The target is a predicted DNA-binding protein of the MmcQ/YjbR family from Nonlabens, and the starting design is a 94-residue helical minibinder. Nothing here has been assayed: all structures and effects on binding are computed.

Target sequence: MEVDQLQNYCLNKKGTTEEMPFDNETLVFKVMGKMFMLLGLGRWERGEQAINVKCDPQTAIELREQFDGVVVGAFHMSKKHWNTIRVNQSMPDVEVFTWIDHSYELVVSGMTKKLQAELKLLD

Starting design: SEEEREIRAFVEFAEAIIQKHKDKLKRLEDAYKENGDDAVIRRGLENLKRKLKEAEEKAEKYRENPNEDDIDDLLDAIMRLSSALQKLIEKINQ

Modelled complex:
Amino acid sequence: MEVDQLQNYCLNKKGTTEEMPFDNETLVFKVMGKMFMLLGLGRWERGEQAINVKCDPQTAIELREQFDGVVVGAFHMSKKHWNTIRVNQSMPDVEVFTWIDHSYELVVSGMTKKLQAELKLLD
Amino acid sequence: SEEEREIRAFVEFAEAIIQKHKDKLKRLEDAYKENGDDAVIRRGLENLKRKLKEAEEKAEKYRENPNEDDIDDLLDAIMRLSSALQKLIEKINQ
Repeated sequence: MEVDQLQNYCLNKKGTTEEMPFDNETLVFKVMGKMFMLLGLGRWERGEQAINVKCDPQTAIELREQFDGVVVGAFHMSKKHWNTIRVNQSMPDVEVFTWIDHSYELVVSGMTKKLQAELKLLD
Repeated sequence: SEEEREIRAFVEFAEAIIQKHKDKLKRLEDAYKENGDDAVIRRGLENLKRKLKEAEEKAEKYRENPNEDDIDDLLDAIMRLSSALQKLIEKINQ
């Protein structure tokens, strides 16, 4: 799994934009202005191949137990809501993409109905 | 404790980012004063000052009363400030 695959996967989701709001080497993917995935390009180049994704709090705990050392509470984000997933490890690529989907869907479900309707009209 | 160190590290991280955006806003204000008066740009600068104040207030709230649920609110405020800054910079450069 490579950075370009992750980047393209996120950008193909409706209403997704990317930005570097915190530093010059972390990509943040947003839907309707709310972040759903972070990708540390600088850390990736240094061998830390990981993403941060939003997750249901109970599911986040279960994932950390199931994938010990691969899924951890995100640093500098709410650990209740955010996991770091180390990719190219024990979690299959198809499952990593599933957790990106989960994050996107959680963020969208937390929006007002007006914003959700606006998102459906985009293409 | 480890929890106290993580709280301090996060606050310092957030405050450093807010300061970086504050410095960008200052440079935009100075450039605006030198290059004329545009009501859209002036309103954009006023909007940025409100977003900056919101981010600063949320960072101060977190420093005084650390709460896990407030982390995402602070990060969201920083992102809104960053996005508004980028949009205004693009408008000025048109």

The binder meets the target with helices 1 and 3. On helix 1, F10 and F13 rest against target H76, I17 lies against target F22, and K20 and H21 hydrogen-bond to the backbone of the loop carrying F22. On helix 3, I71, L75, I78 and M79 cover a hydrophobic patch formed by target P21, F22, M35 and M77. Polar contacts surround this patch: binder E68 and D72 engage the target's S78 loop, binder D76 pairs with target K34, and binder S83 reaches target E19 and K30.

The first mutant swaps D to Y at position 72, which is predicted to leave a far weaker binder. On helix 3, D72 hydrogen-bonds to target W82 and the backbone of target S78. The mutant cannot be placed reliably on the target, perhaps because a bulky ring cannot stand in for that carboxylate. The starting design remains the running best.

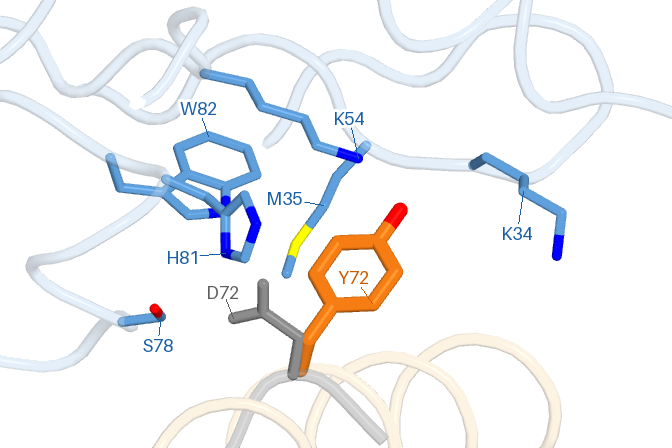
D to Y at position 72, with the old side chain gray, the new one orange and target residues, including K54, S78 and W82, blue. Dashes in these pictures mark polar contacts in a single prediction; some don't hold up in repeat predictions, and the text doesn't count them.

With H to Q at position 21 and D to E at position 72, the design is expected to bind more readily. Binder Q21 only grazes target P21, losing the histidine's backbone hydrogen bond. The longer E72 gives up target S78, keeps W82 and gains a salt bridge with K54. That charge pair is a plausible cause, although neither replacement is tested alone. Both are carried forward.

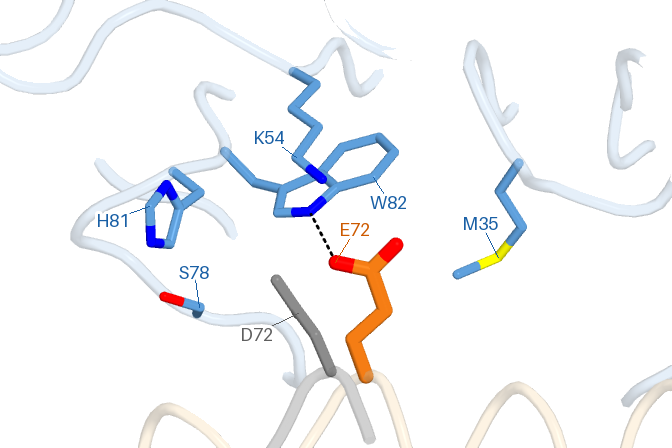
D to E at position 72, beside target K54, S78 and W82.

Computationally, a mutant carrying I to L at position 17 and I to Q at position 71 compares very unfavorably with the running best. Binder L17 still meets target F22, and Q71 still meets target M77, but binder E68 loses its bond to the target K79 backbone. A polar amide may suit methionine poorly, or leucine may fit awkwardly; the two effects cannot be separated.

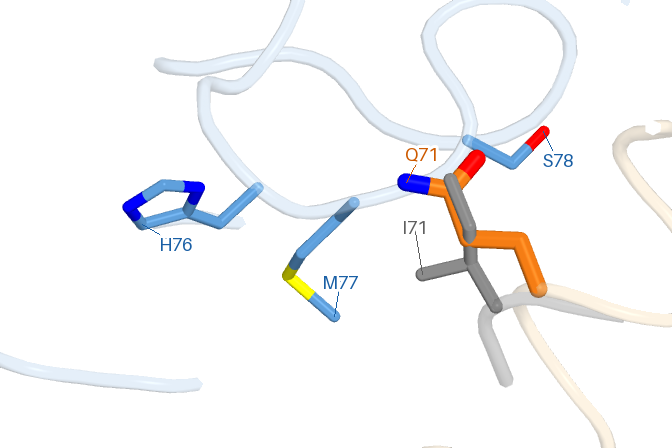
I to Q at position 71, beside target H76, M77 and S78.

The mutant with I to A at position 17 outperforms the running best in predicted binding and takes its place. Alanine still touches target F22, which binder F13 now reaches too, while binder K20 gains hydrogen bonds to the backbone of target M20 and D23. A smaller side chain probably lets this loop settle closer to helix 1.

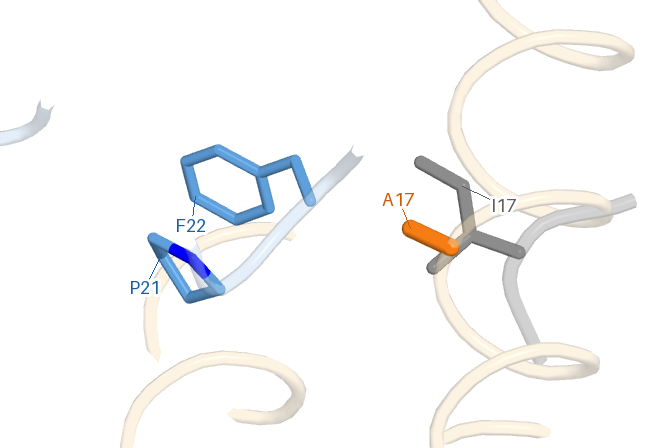
I to A at position 17, beside target P21 and F22.

The modelled effect of E to L at position 72 is a large reduction in binding. Leucine lies against target S78 and W82, but can form neither the salt bridge with K54 nor the hydrogen bond to W82. This site seems to need a carboxylate more than it needs filling.

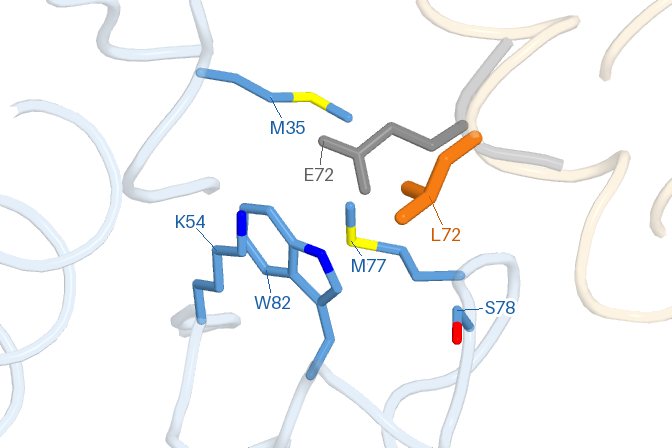
E to L at position 72, beside target K54, S78 and W82.

Swapping S to L at position 82 and S to Y at position 83 is predicted to weaken binding greatly. In the running best, these helix 3 serines hydrogen-bond to target E19 and K30, respectively. The mutant has no dependable bound arrangement, so crowding by the larger side chains is only a guess.

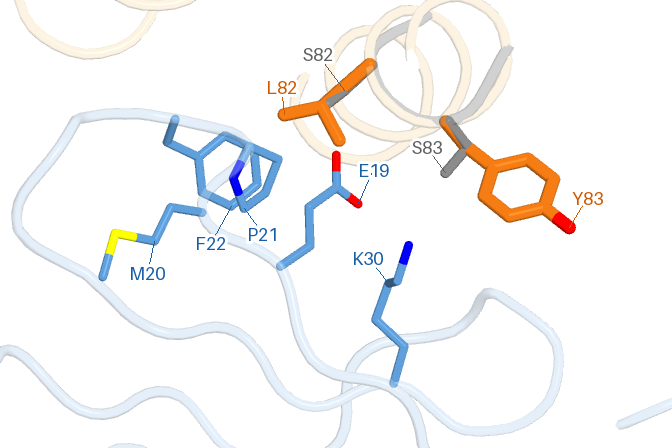
S to L at position 82 and S to Y at position 83, laid onto the earlier design's pose beside target E19, P21 and K30.

Given E to Y at position 6 and D to I at position 76, the design is expected to bind far less readily. Each replacement removes a salt bridge, from binder E6 to target K79 and from binder D76 to target K34. The tyrosine leans on target K79 and hydrogen-bonds to the M77 backbone, while the isoleucine finds no lasting partner. Either lost charge could contribute.

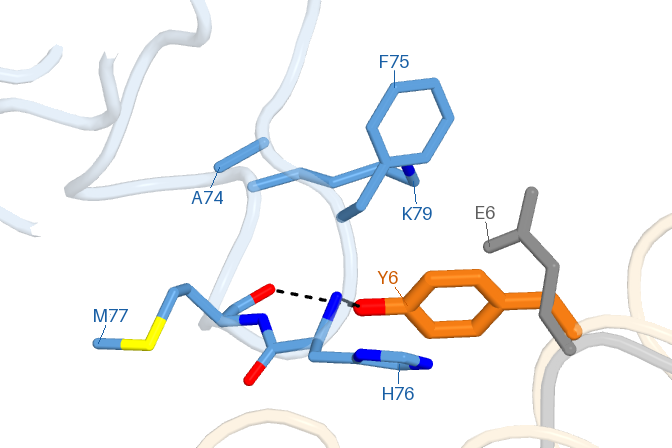
E to Y at position 6, beside target M77 and K79.

In the computation, I to Y at position 78 binds much less favorably than the running best. The tyrosine keeps the contact with target F22 and adds a hydrogen bond to the P21 backbone. However, binder A17 loses target F22, and binder K20 loses its bonds to target M20 and D23. The ring appears to gain its contacts at the expense of helix 1.

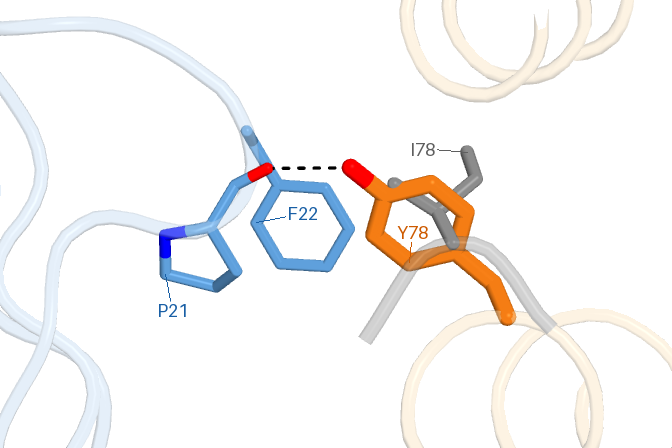
I to Y at position 78, beside target P21 and F22.

The mutant with M to Y at position 79 falls far short of the running best in predicted binding. Methionine nestles among target P21, F22 and M35, whereas tyrosine leaves M35 and extends toward the charged E19 and K30. Binder K20 and S82 both lose hydrogen bonds, suggesting that the ring is too large for this patch.

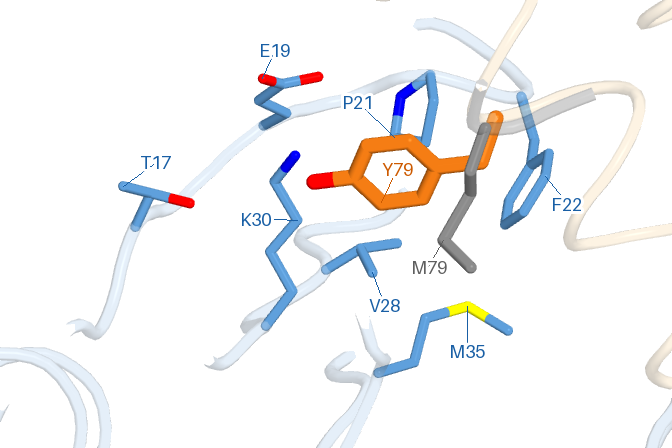
M to Y at position 79, beside target E19, P21, F22, K30 and M35.

The predicted effect of A to E at position 9 is about neutral. At this helix 1 site, either side chain merely brushes target H76, so the added charge probably has little to act on. The running best keeps alanine.

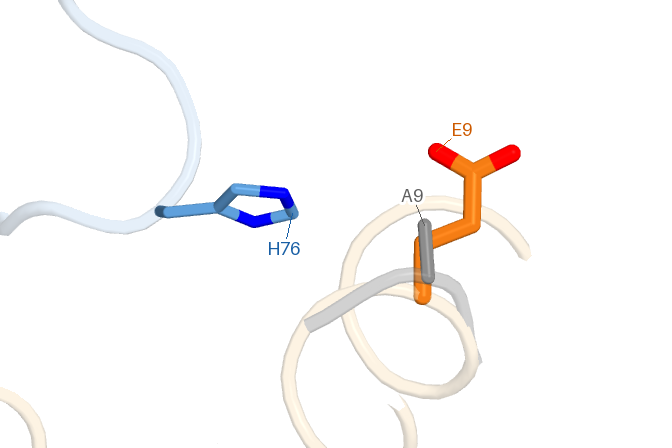
A to E at position 9, beside target H76.

Swapping E to G at position 6 is expected to leave a weaker binder. The salt bridge to target K79 disappears, and no stable contact replaces it. Glycine may also make helix 1 less stable.

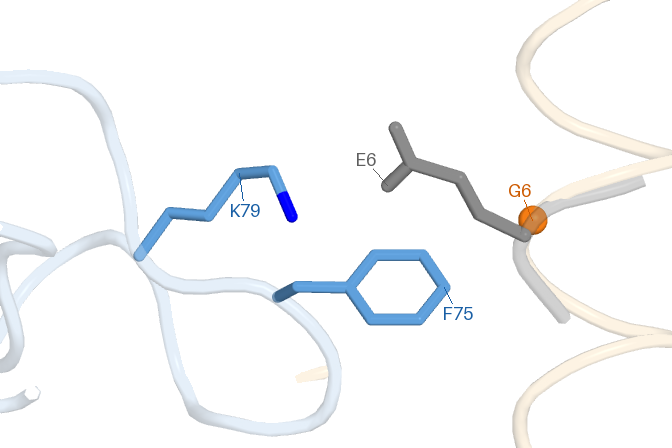
E to G at position 6, beside target F75 and K79.

With E to L at position 6, the design is modelled to bind less readily. Leucine also loses target K79 and finds no consistent partner. Because leucine suits a helix well, the missing salt bridge is the simpler explanation for both this mutant and the glycine one.

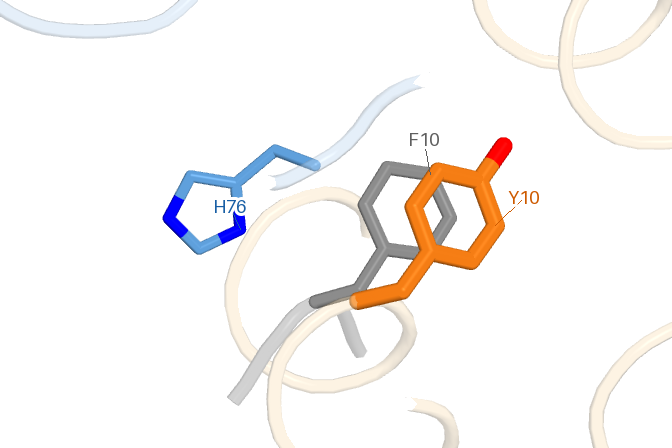
E to L at position 6, beside target F75 and K79.

Computationally, F to Y at position 10 compares unfavorably with the running best. The ring stays against target H76, and binder E68 and I71 gain contacts with target S78, but binder E6 loses target K79. The added hydroxyl may shift helix 1 enough to break that pair.

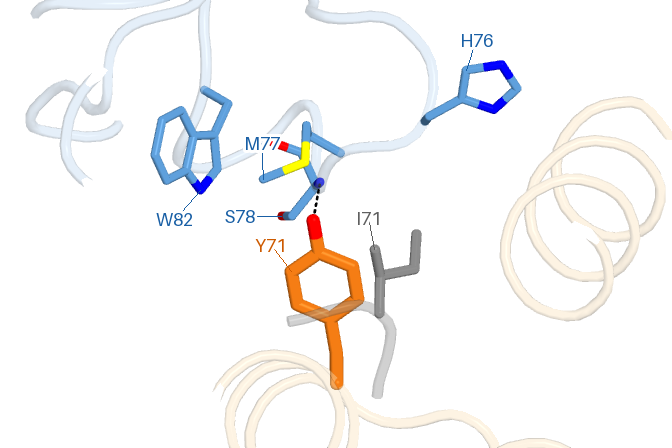
F to Y at position 10, beside target H76.

The mutant with I to Y at position 71 greatly underperforms the running best in predicted binding. Tyrosine retains target M77 and hydrogen-bonds to the S78 backbone, yet binder E6 parts from target K79 and binder F10 from target H76. Extra bulk on helix 3 again seems to displace helix 1 contacts.

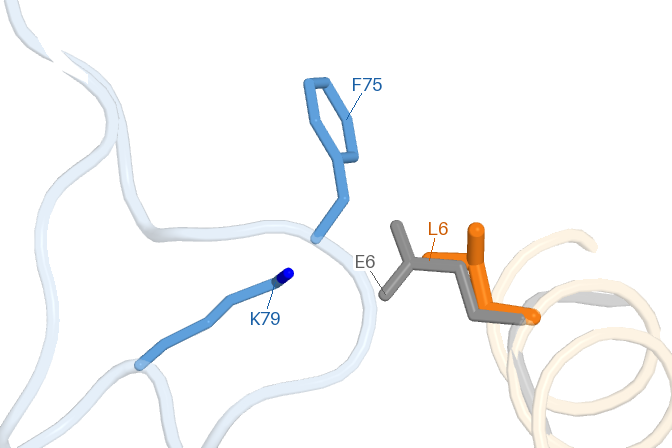
I to Y at position 71, beside target H76, M77 and S78.

The computed effect of F to A at position 10 with A to V at position 17 is a steep reduction in binding. The new residues still touch target H76 and F22, respectively, but binder K20 loses hydrogen bonds to target M20, D23 and N24. Valine may hold that loop away, though losing the aromatic ring could matter as much.

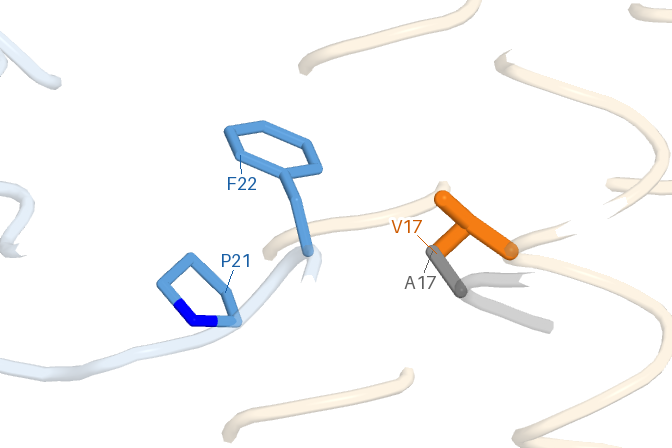
A to V at position 17, beside target P21 and F22.

Swapping M to V at position 79 is predicted to give a stronger binder, which becomes the running best. Valine touches the same target residues, P21, F22 and M35, while binder E72 now also rests against target W82. Binder R80 comes near the like-charged target K34, so the contacts do not fully explain the gain. Considering the tyrosine result, a compact side chain may simply fit better.

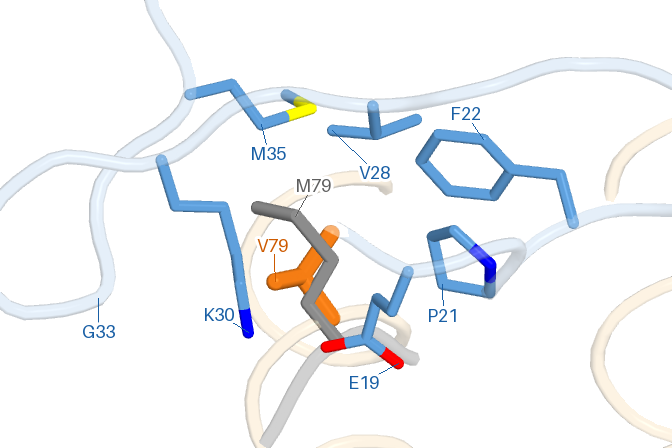
M to V at position 79, beside target P21, F22 and M35.

With A to L at position 9, the design is expected to bind about as before. Where alanine skims target H76, leucine reaches target F75, but binder L75 loses target M35. These changes may cancel, and the replacement is not kept.

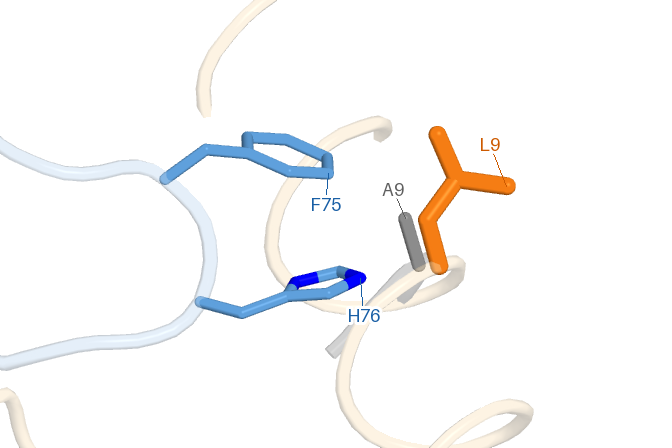
A to L at position 9, beside target F75 and H76.

The overall best design carries I to A at position 17, H to Q at position 21, D to E at position 72 and M to V at position 79. It is predicted to bind far better than the start, with a confidently modelled interface.

Final design: SEEEREIRAFVEFAEAAIQKQKDKLKRLEDAYKENGDDAVIRRGLENLKRKLKEAEEKAEKYRENPNEDDIEDLLDAIVRLSSALQKLIEKINQ

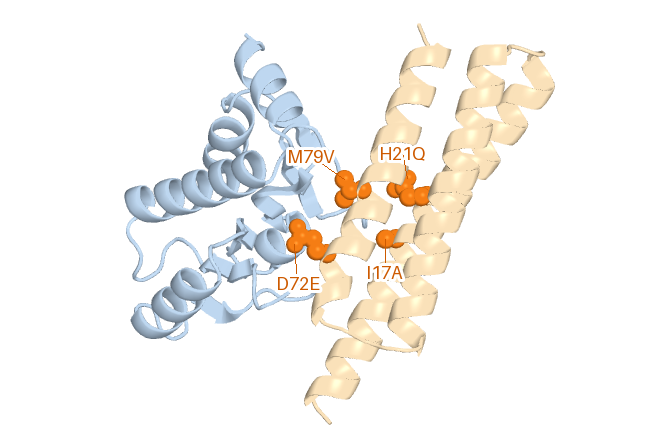
The final complex, with the target pale blue, the binder pale orange and side chains that differ from the start as orange spheres.

Against this target, the predictions favor a closely fitted hydrophobic center: binder I71, L75, I78 and a compact V79 over target P21, F22, M35 and M77. On helix 1, they favor phenylalanine at position 10 against target H76 and a small alanine at 17, which appears to let binder F13 and K20 engage the target's F22 loop.

Around that center, they favor acidic side chains facing the target's lysines: binder E72 for K54 and W82, E6 for K79 and, less certainly, D76 for K34. The serines at binder positions 82 and 83 seem worth keeping, though they are only tested together, while position 9 tolerates both replacements tried. The predictions argue against removing those acids or placing tyrosine at 10, 71, 72, 78 or 79, since a new local contact can cost more than it adds if it disturbs the rest of the interface.